# Swaps in a nanobody modeled against UPF0235 protein HXX20_03165

The starting design is a 121-residue nanobody (VHH) set against UPF0235 protein HXX20_03165 from unclassified Chloroflexota, or possibly one domain of it. The structures are computed, so every effect on binding described here is a prediction and not a measurement. Numbering runs sequentially along each chain and follows no antibody scheme.

Target sequence: MMNEDVIQADSGGVTLKVRVAPRSAKNGVAGLVEGALKITLTAPPVDGAANEALIETLAKLCRLRKSDITILSGHTARQKRVRLAGANLEKVKKALGLN

Starting nanobody: EVQLVESGGGLVQAGGSLRLSCAASGRIDSSLLIGWFRQAPGKERTFVARIYGGDGSTYYADSVKGRFTISRDNAKNTVYLQMNSLKPEDTAIYYCAAWFIDADGGREYYWGQGTQVTVSS

In silico complex, binder last:
């Protein structure tokens, strides 16, 4: 069974465990690291820049509005929990290469 | 630019096994997905399996789960597809592909030349 702790759904949307890799060549998905989805970001590893880039990257990949995406925990850490409000599990899996 | 060369195809009887190899040249970074697609005669190319360049996580099409295994050798820049319990419906040209899940660029694929797999009864 694929890494269920990485992506979880309930009636209100989808929650992800992510690990951000700032200062990368691309904004995208780079597999899994210790139960978290690795997200590469071109943004520098400073305060809000990485968090804004994460939200933008997930919005583009999953075709969601930025307002639907909330960092639940890990605001100053590389490993974060992220909520995708109203998102469909199967569509998110397809978009992020988890299917 | 990634260049891909497949090998290991051939003729095999149903129930048999084959191992396909995909040698990659050029840069393989952690963002790169490498995988296999296949195209049966008269049909469209379909997904078989993929593996990430970074963490090595895998994913399989339902039709091959439990029978096929994708793996990689980082030292050789090579990805393998172990194909067990082969069936006549697995007959196809098997293509190695590489791509990224890129928020800005979409899915751009780099393709190998293909290797024929024929499964006879």
């Amino acid at each position: 069974m694929m890494n269920e702790d990485v992506i979880q759904a309930d009636s209100g949307g989808v929650t992800l465990k992510v690990r951000v890799a700032p200062r990368s060549a691309k904004n995208g998905v780079a597999g899994l690291v210790e139960g978290a989805l690795k997200i590469t970001l071109t943004a520098p590893p400073v305060d809000g820049a990485a968090n804004e880039a994460l939200i933008e990257t997930l919005a583009k990949l999953c075709r969601l509005r930025k307002s639907d995406i909330t960092i639940l925990s890990g605001h100053t850490a590389r490993q974060k929990r992220v909520r995708l409000a109203g998102a469909n599990l199967e569509k998110v899996k397809k978009a992020l290469g988890l299917n | 630019e990634v260049q891909l060369v497949e090998s290991g195809g051939g003729l095999v009887q149903a129930g048999g096994s084959l191992r396909l190899s995909c040698a990659a040249s050029g840069r393989i970074d952690s963002s790169l997905l490498i995988g296999w697609f296949r195209q049966a005669p008269g049909k469209e190319r379909t997904f078989v399996a993929r593996i990430y360049g970074g963490d090595g996580s895998t994913y399989y099409a339902d039709s091959v789960k439990g029978r096929f295994t994708i793996s990689r050798d980082n030292a050789k820049n090579t990805v393998y597809l172990q194909m067990n319990s082969l069936k006549p419906e697995d007959t196809a040209i098997y293509y190695c592909a590489a791509w990224f899940i890129d928020a800005d660029g979409g899915r751009e694929y780099y393709w190998g030349q293909g290797t024929q797999v024929t499964v006879s009864s």

The nanobody lies along the target strand running from Gly28 to Val33. In CDR3, Ile101 and Ala103 form backbone hydrogen bonds with target Val29 and Asn27, Phe100 rests against target Lys26, and Asp104 engages target Asn27 and Lys60. In CDR2, Tyr52 and Asp55 cover target Ala30 to Leu32, while Arg50 and Tyr59 reach the target's C-terminal loop. This design is the first lead.

## S31F/D55L/F100T

With S31F/D55L/F100T, predicted binding is weaker, and no reliable pose emerges. Leucine cannot reproduce Asp55's side-chain hydrogen bonding at target Leu32, threonine offers target Lys26 less surface than Phe100 does, and CDR1 gains a bulky ring. Any of these could be responsible.

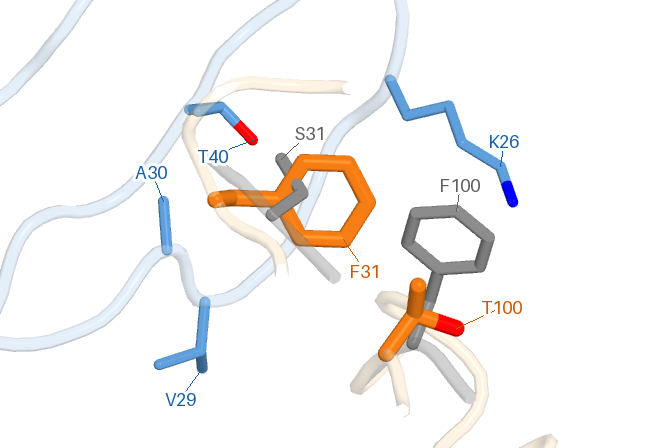
S31F and F100T near target Lys26, Val29, Ala30 and Thr40, with old side chains gray, new ones orange and target residues blue. Here and below, any dashes link polar atoms that lie close in one sampled model; the text goes by what most predictions agree on, which may be fewer bonds.

## D55E

D55E leaves predicted binding about the same and is not kept. The longer acid trades contact with target Gly31 and Leu32, including the hydrogen bond, for contact with target Val33. Binder Asp104 also loses its bond to target Asn27. Neither bond appears essential.

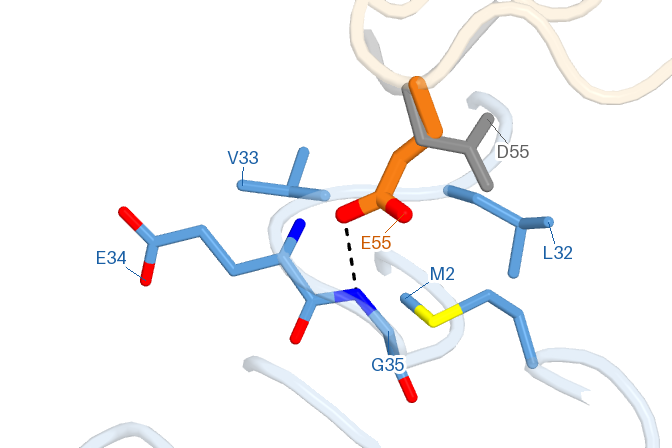
D55E beside target Leu32, Val33 and Glu34, with the old binder laid onto the new pose.

## R50L

R50L is predicted to impair binding. In the current lead, Arg50 hydrogen-bonds to the backbone of target Gly97. Leucine is shorter and has no side-chain donor, which may explain why the variant cannot be placed with confidence.

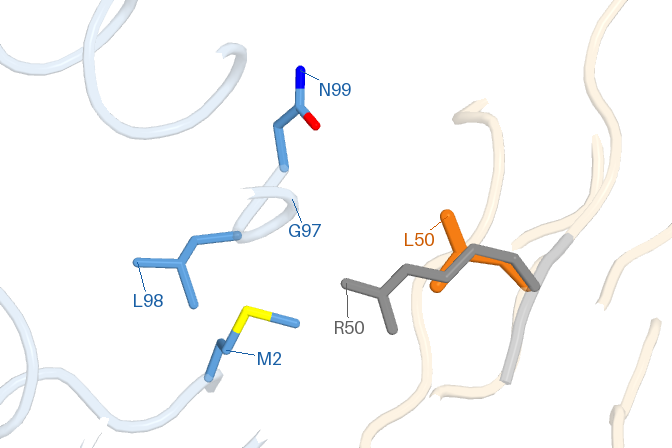
R50L near target Gly97, Leu98 and Asn99, with the variant laid onto the earlier pose.

## S31N/S57A/I101V

The S31N/S57A/I101V design is less likely to bind, by the model, and its placement is uncertain. Both serines only graze the target, whereas Ile101 lies against target Val29. Valine may fill that space less well, though the swaps cannot be separated.

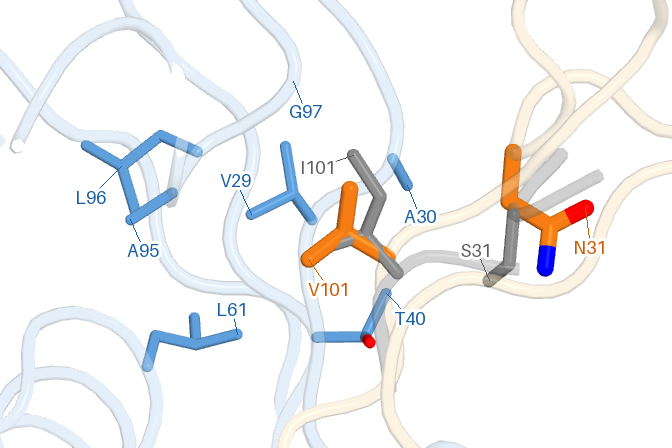
I101V and S31N near target Val29, Ala30, Thr40 and Leu96.

## Y52F/D55E/F100Y

Y52F/D55E/F100Y brings a predicted gain and becomes the current lead. Phe52, lacking the hydroxyl, keeps target Gly31 and exchanges Ala30 for the more hydrophobic Val29. Glu55 lies against target Leu32 and Val33 and hydrogen-bonds to the Glu34 backbone, while Tyr100 only brushes target Lys26. Because D55E alone is neutral, the aromatic swaps probably contribute, separately or in combination.

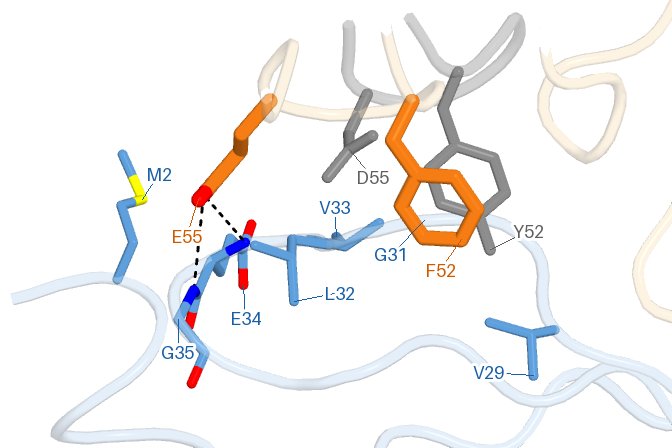
Y52F and D55E along target Val29, Gly31, Leu32, Val33 and Glu34.

## S31W/F52L/D102Y

For S31W/F52L/D102Y, predicted binding is much weaker, with no dependable pose. Large rings replace Ser31, which touches target Ala30, and Asp102, which touches target Lys26. Meanwhile the Phe52 ring leaves the strand. Crowding and lost packing are both plausible.

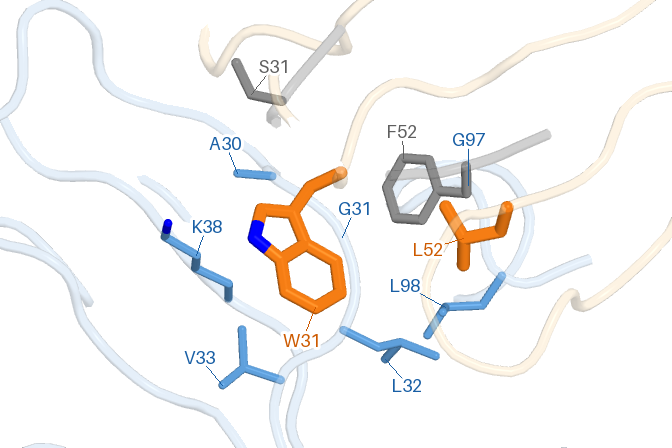
F52L and S31W near target Ala30, Gly31, Leu32 and Leu98.

## D102F

D102F alone produces a large predicted loss and an unresolved complex. Asp102 sits against target Lys26, beside the backbone bonds of CDR3. A large hydrophobic ring probably suits this polar loop poorly, and the same problem could affect the preceding tyrosine.

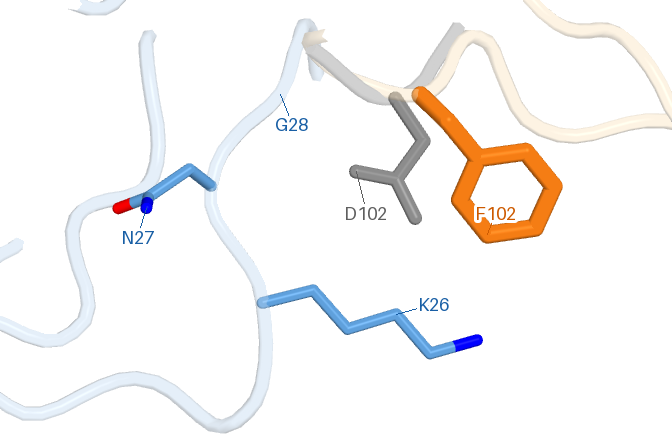
D102F beside target Lys26, Asn27 and Gly28.

## L33F/E55S

L33F/E55S is predicted to improve binding greatly, making this design the current lead. Binder Leu33 has no consistent contact, but Phe33 spreads over target Val29, Ala30 and Gly31, where the small residues plausibly leave room for a flat ring. Ser55 gives up the contacts of Glu55.

The pose shifts and draws CDR1 in. Binder Asp29 forms a salt bridge with target Lys38, and binder Ser31 leaves target Ala30 to pair backbones with target Leu32 and touch Val33. Arg50 releases target Gly97 for the Asn99 backbone, and Phe52 leaves target Gly31. The new ring is a likely contributor, but the shorter residue at 55 may also permit the move.

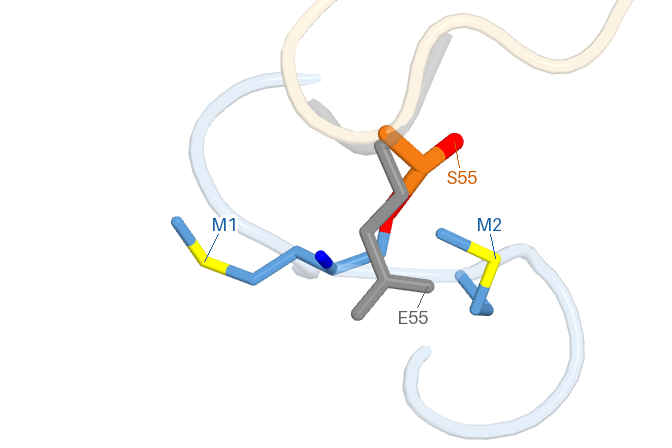
E55S with target Met1 and Met2, the old binder laid onto the new pose.

## S55N/I101T/G105A

S55N/I101T/G105A makes the nanobody far less likely to bind, by the model, which finds no convincing arrangement. Ser55 is free of the target and Gly105 merely skims target Leu61. Ile101 now contacts both Val29 and Leu96 of the target, so a smaller, polar threonine there is the most evident suspect.

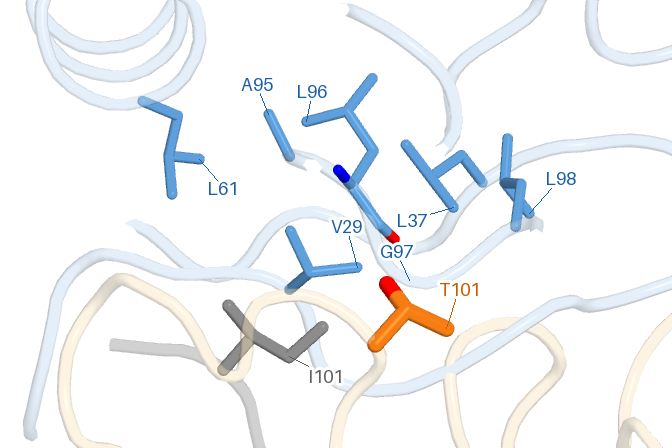
I101T near target Val29, Leu61 and Leu96, with the variant laid onto the earlier pose.

## G54H/S57G/Y100L

With G54H/S57G/Y100L comes a large predicted loss, and the pose becomes uncertain. In the current lead, Tyr100 lies along target Lys26 to Ala30 and hydrogen-bonds to Thr40 and the backbone of Lys26, Asn27 and Gly28. Leucine has neither its ring nor its hydroxyl. Ser57 makes no lasting contact, but histidine at 54 could also crowd target Leu32 and Glu34.

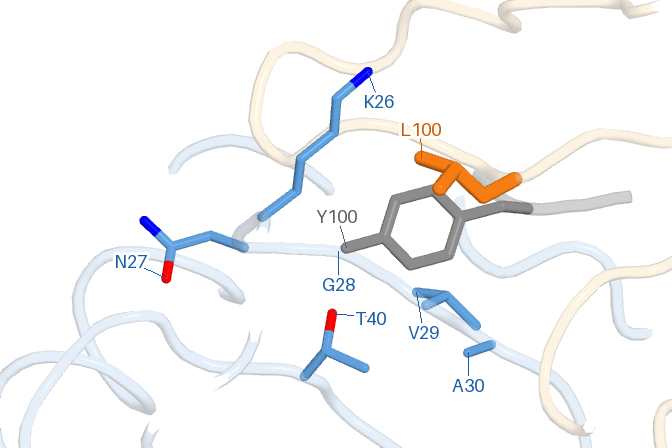
Y100L beside target Lys26 to Ala30 and Thr40.

## F33L/G53I/E108Y

Predicted binding for F33L/G53I/E108Y is weaker. None of the new residues holds a steady contact, so the ring over the target strand and Glu108's salt bridge with target Lys26 both disappear. The pose shifts: binder Asp29 moves from target Lys38 to Lys26, Ser31 returns to target Ala30, and Arg50 regains target Gly97. This partial reversal fits a role for Phe33 in positioning CDR1, without isolating it.

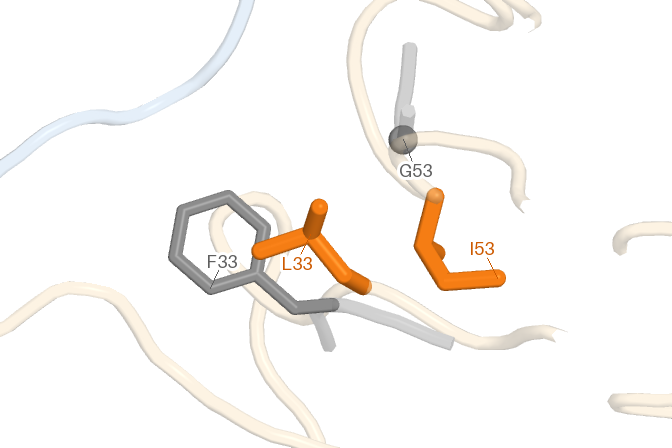
F33L and G53I, with the old binder laid onto the new pose and no target residue close enough to draw.

## R50T/G54L/A103Y

R50T/G54L/A103Y is predicted to impair binding severely, leaving no trustworthy pose. Threonine is probably too short for Arg50's bond to target Asn99. The other swaps add bulk at Gly54 and at Ala103, whose backbone pairs with target Asn27 and may need to stay close.

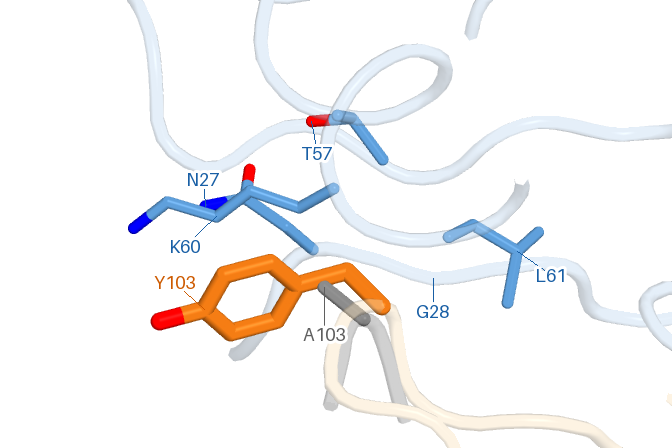
A103Y near target Asn27, Thr57, Lys60 and Leu61.

## L32F/R50F/G53S

For L32F/R50F/G53S, the model gives a much lower likelihood of binding and no settled placement. Binder Leu32 and Gly53 touch the strand only lightly, and both grow larger. Phenylalanine at 50 cannot donate a side-chain hydrogen bond to target Asn99, consistent with the other arginine replacements.

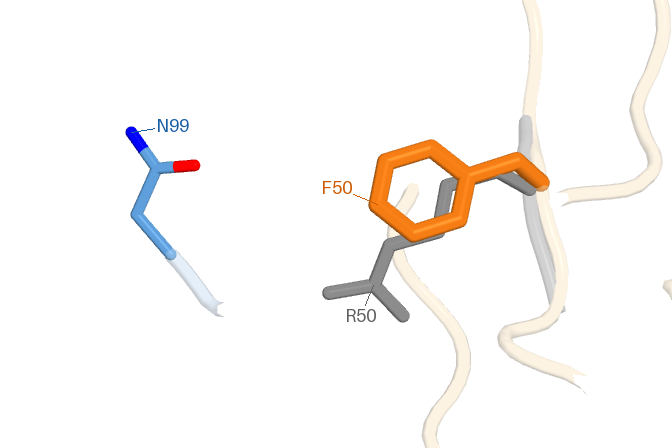
R50F near target Asn99, with the variant laid onto the earlier pose.

## D29R/G53I

D29R/G53I yields a large predicted loss, without a credible pose. Replacing binder Asp29 with arginine puts a positive charge where target Lys38 had an acidic partner. G53I also appears in an earlier design that retains a pose, which points toward charge repulsion, although the backgrounds differ.

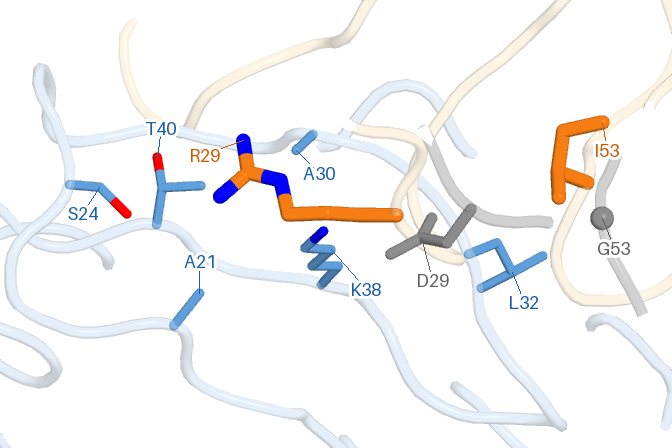
D29R and G53I near target Leu32, Lys38 and Thr40, with the variant laid onto the earlier pose.

## D102N

With D102N, predicted binding is stronger, and the design becomes the current lead. Like the aspartate, Asn102 only skims target Lys26, Asn27, Gly28 and Leu61, so its own contacts do not explain the gain. The changes lie in CDR1, where binder Leu32 now lies against target Ala30 and pairs with its backbone, while Phe33 trades target Ala30 for Gly97. A compact, neutral amide may let the loops settle in a way that aromatic rings do not.

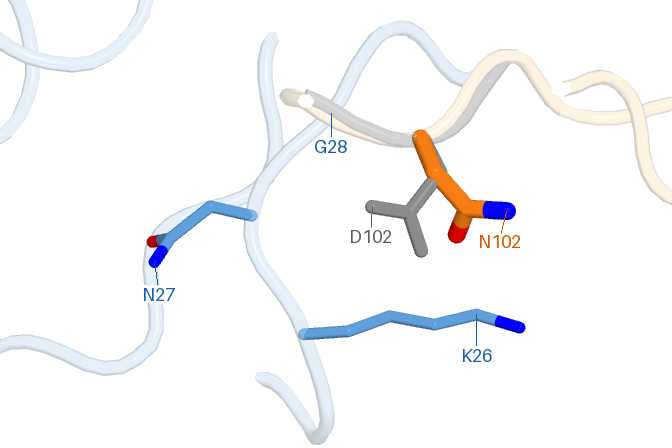
D102N beside target Lys26, Asn27 and Gly28.

## I101M

I101M is predicted to impair binding sharply, and the complex is no longer well defined. Methionine is hydrophobic too, so shape seems to matter. Branched isoleucine may both fit against target Val29 and Leu96 and favor the extended backbone that pairs with Val29.

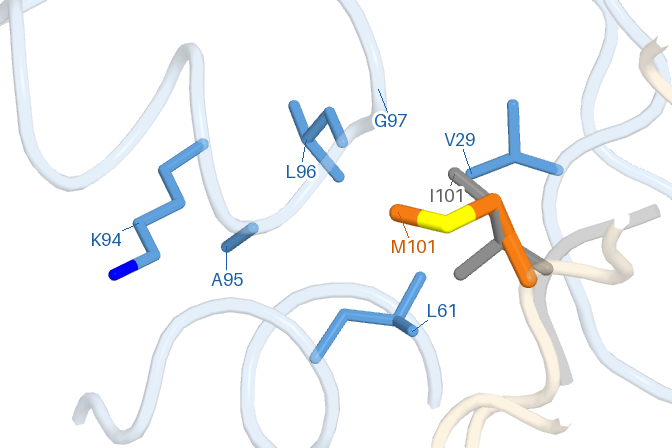
I101M among target Val29, Leu61, Ala95 and Leu96.

## S31L/I101K/D104E

S31L/I101K/D104E leaves predicted binding far weaker and the pose undetermined. Lysine brings a charge to Ile101's hydrophobic site, and leucine enlarges Ser31 where it pairs with target Leu32. Asp104 by now hardly reaches target Lys60, making its conservative swap a less likely cause.

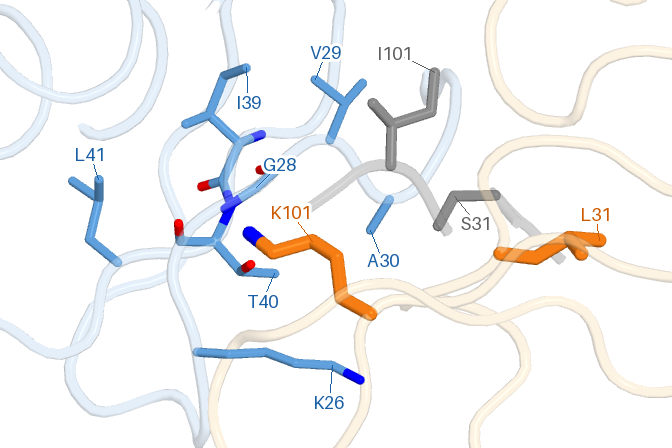
I101K and S31L near target Val29, Ala30 and Thr40, with the variant laid onto the earlier pose.

## L32D/A103G

L32D/A103G gives a predicted loss and is not kept. Binder Asp32 loses the backbone bond and close packing with target Ala30. Gly103 keeps its backbone bond to target Asn27 but loses the packing that alanine provides. A new hydrogen bond from binder Ser31 to target Lys38 and Phe33's renewed contact with Ala30 apparently do not compensate.

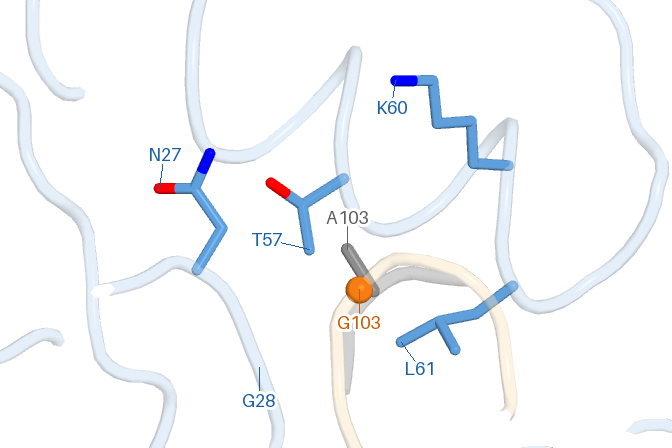
A103G near target Asn27, Gly28, Thr57 and Lys60.

## The final design and what the target favors

The best design is the D102N lead, which carries L33F/Y52F/D55S/F100Y/D102N relative to the start. Its predicted binding is much stronger, and its interface is modeled with confidence.

Final nanobody: EVQLVESGGGLVQAGGSLRLSCAASGRIDSSLFIGWFRQAPGKERTFVARIFGGSGSTYYADSVKGRFTISRDNAKNTVYLQMNSLKPEDTAIYYCAAWYINADGGREYYWGQGTQVTVSS

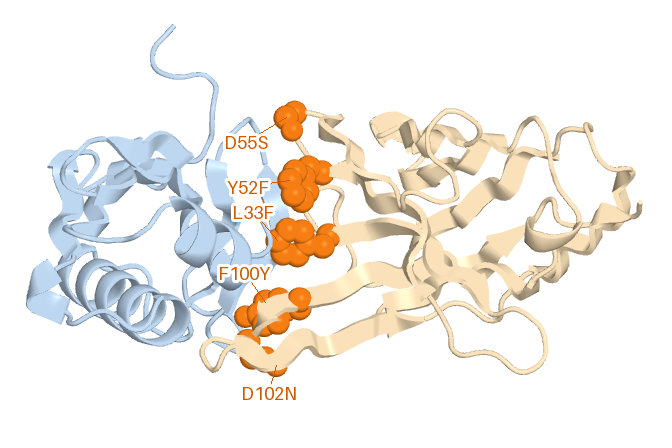
The final complex, with the target pale blue, the binder pale orange and side chains that differ from the start as orange spheres.

The predictions favor a binder that follows the target's Asn27 to Leu32 backbone, pairing with it through binder Ser31, Leu32, Ile101 and Ala103. Hydrophobic side chains accompany these bonds: Ile101 against target Val29 and Leu96, Phe33 over target Val29, Gly31 and Gly97, and Phe52 against target Leu32 and Leu98. Tyr100 supplies both a ring and hydrogen bonds between the target's Lys26 loop and Thr40. Around this core, the favored design sets acidic Asp29 and Glu108 against target Lys38 and Lys26, and extends Arg50 to the backbone of the C-terminal loop.

Single swaps give the clearest guidance, favoring arginine over leucine at binder position 50, isoleucine over methionine at 101, and asparagine over aspartate or phenylalanine at 102. More tentatively, the combined swaps argue against other replacements of Ile101, removing the rings at 33, 52 or 100, a positive charge at 29, an acid at 32, and added bulk at 31, 53, 54 or 103.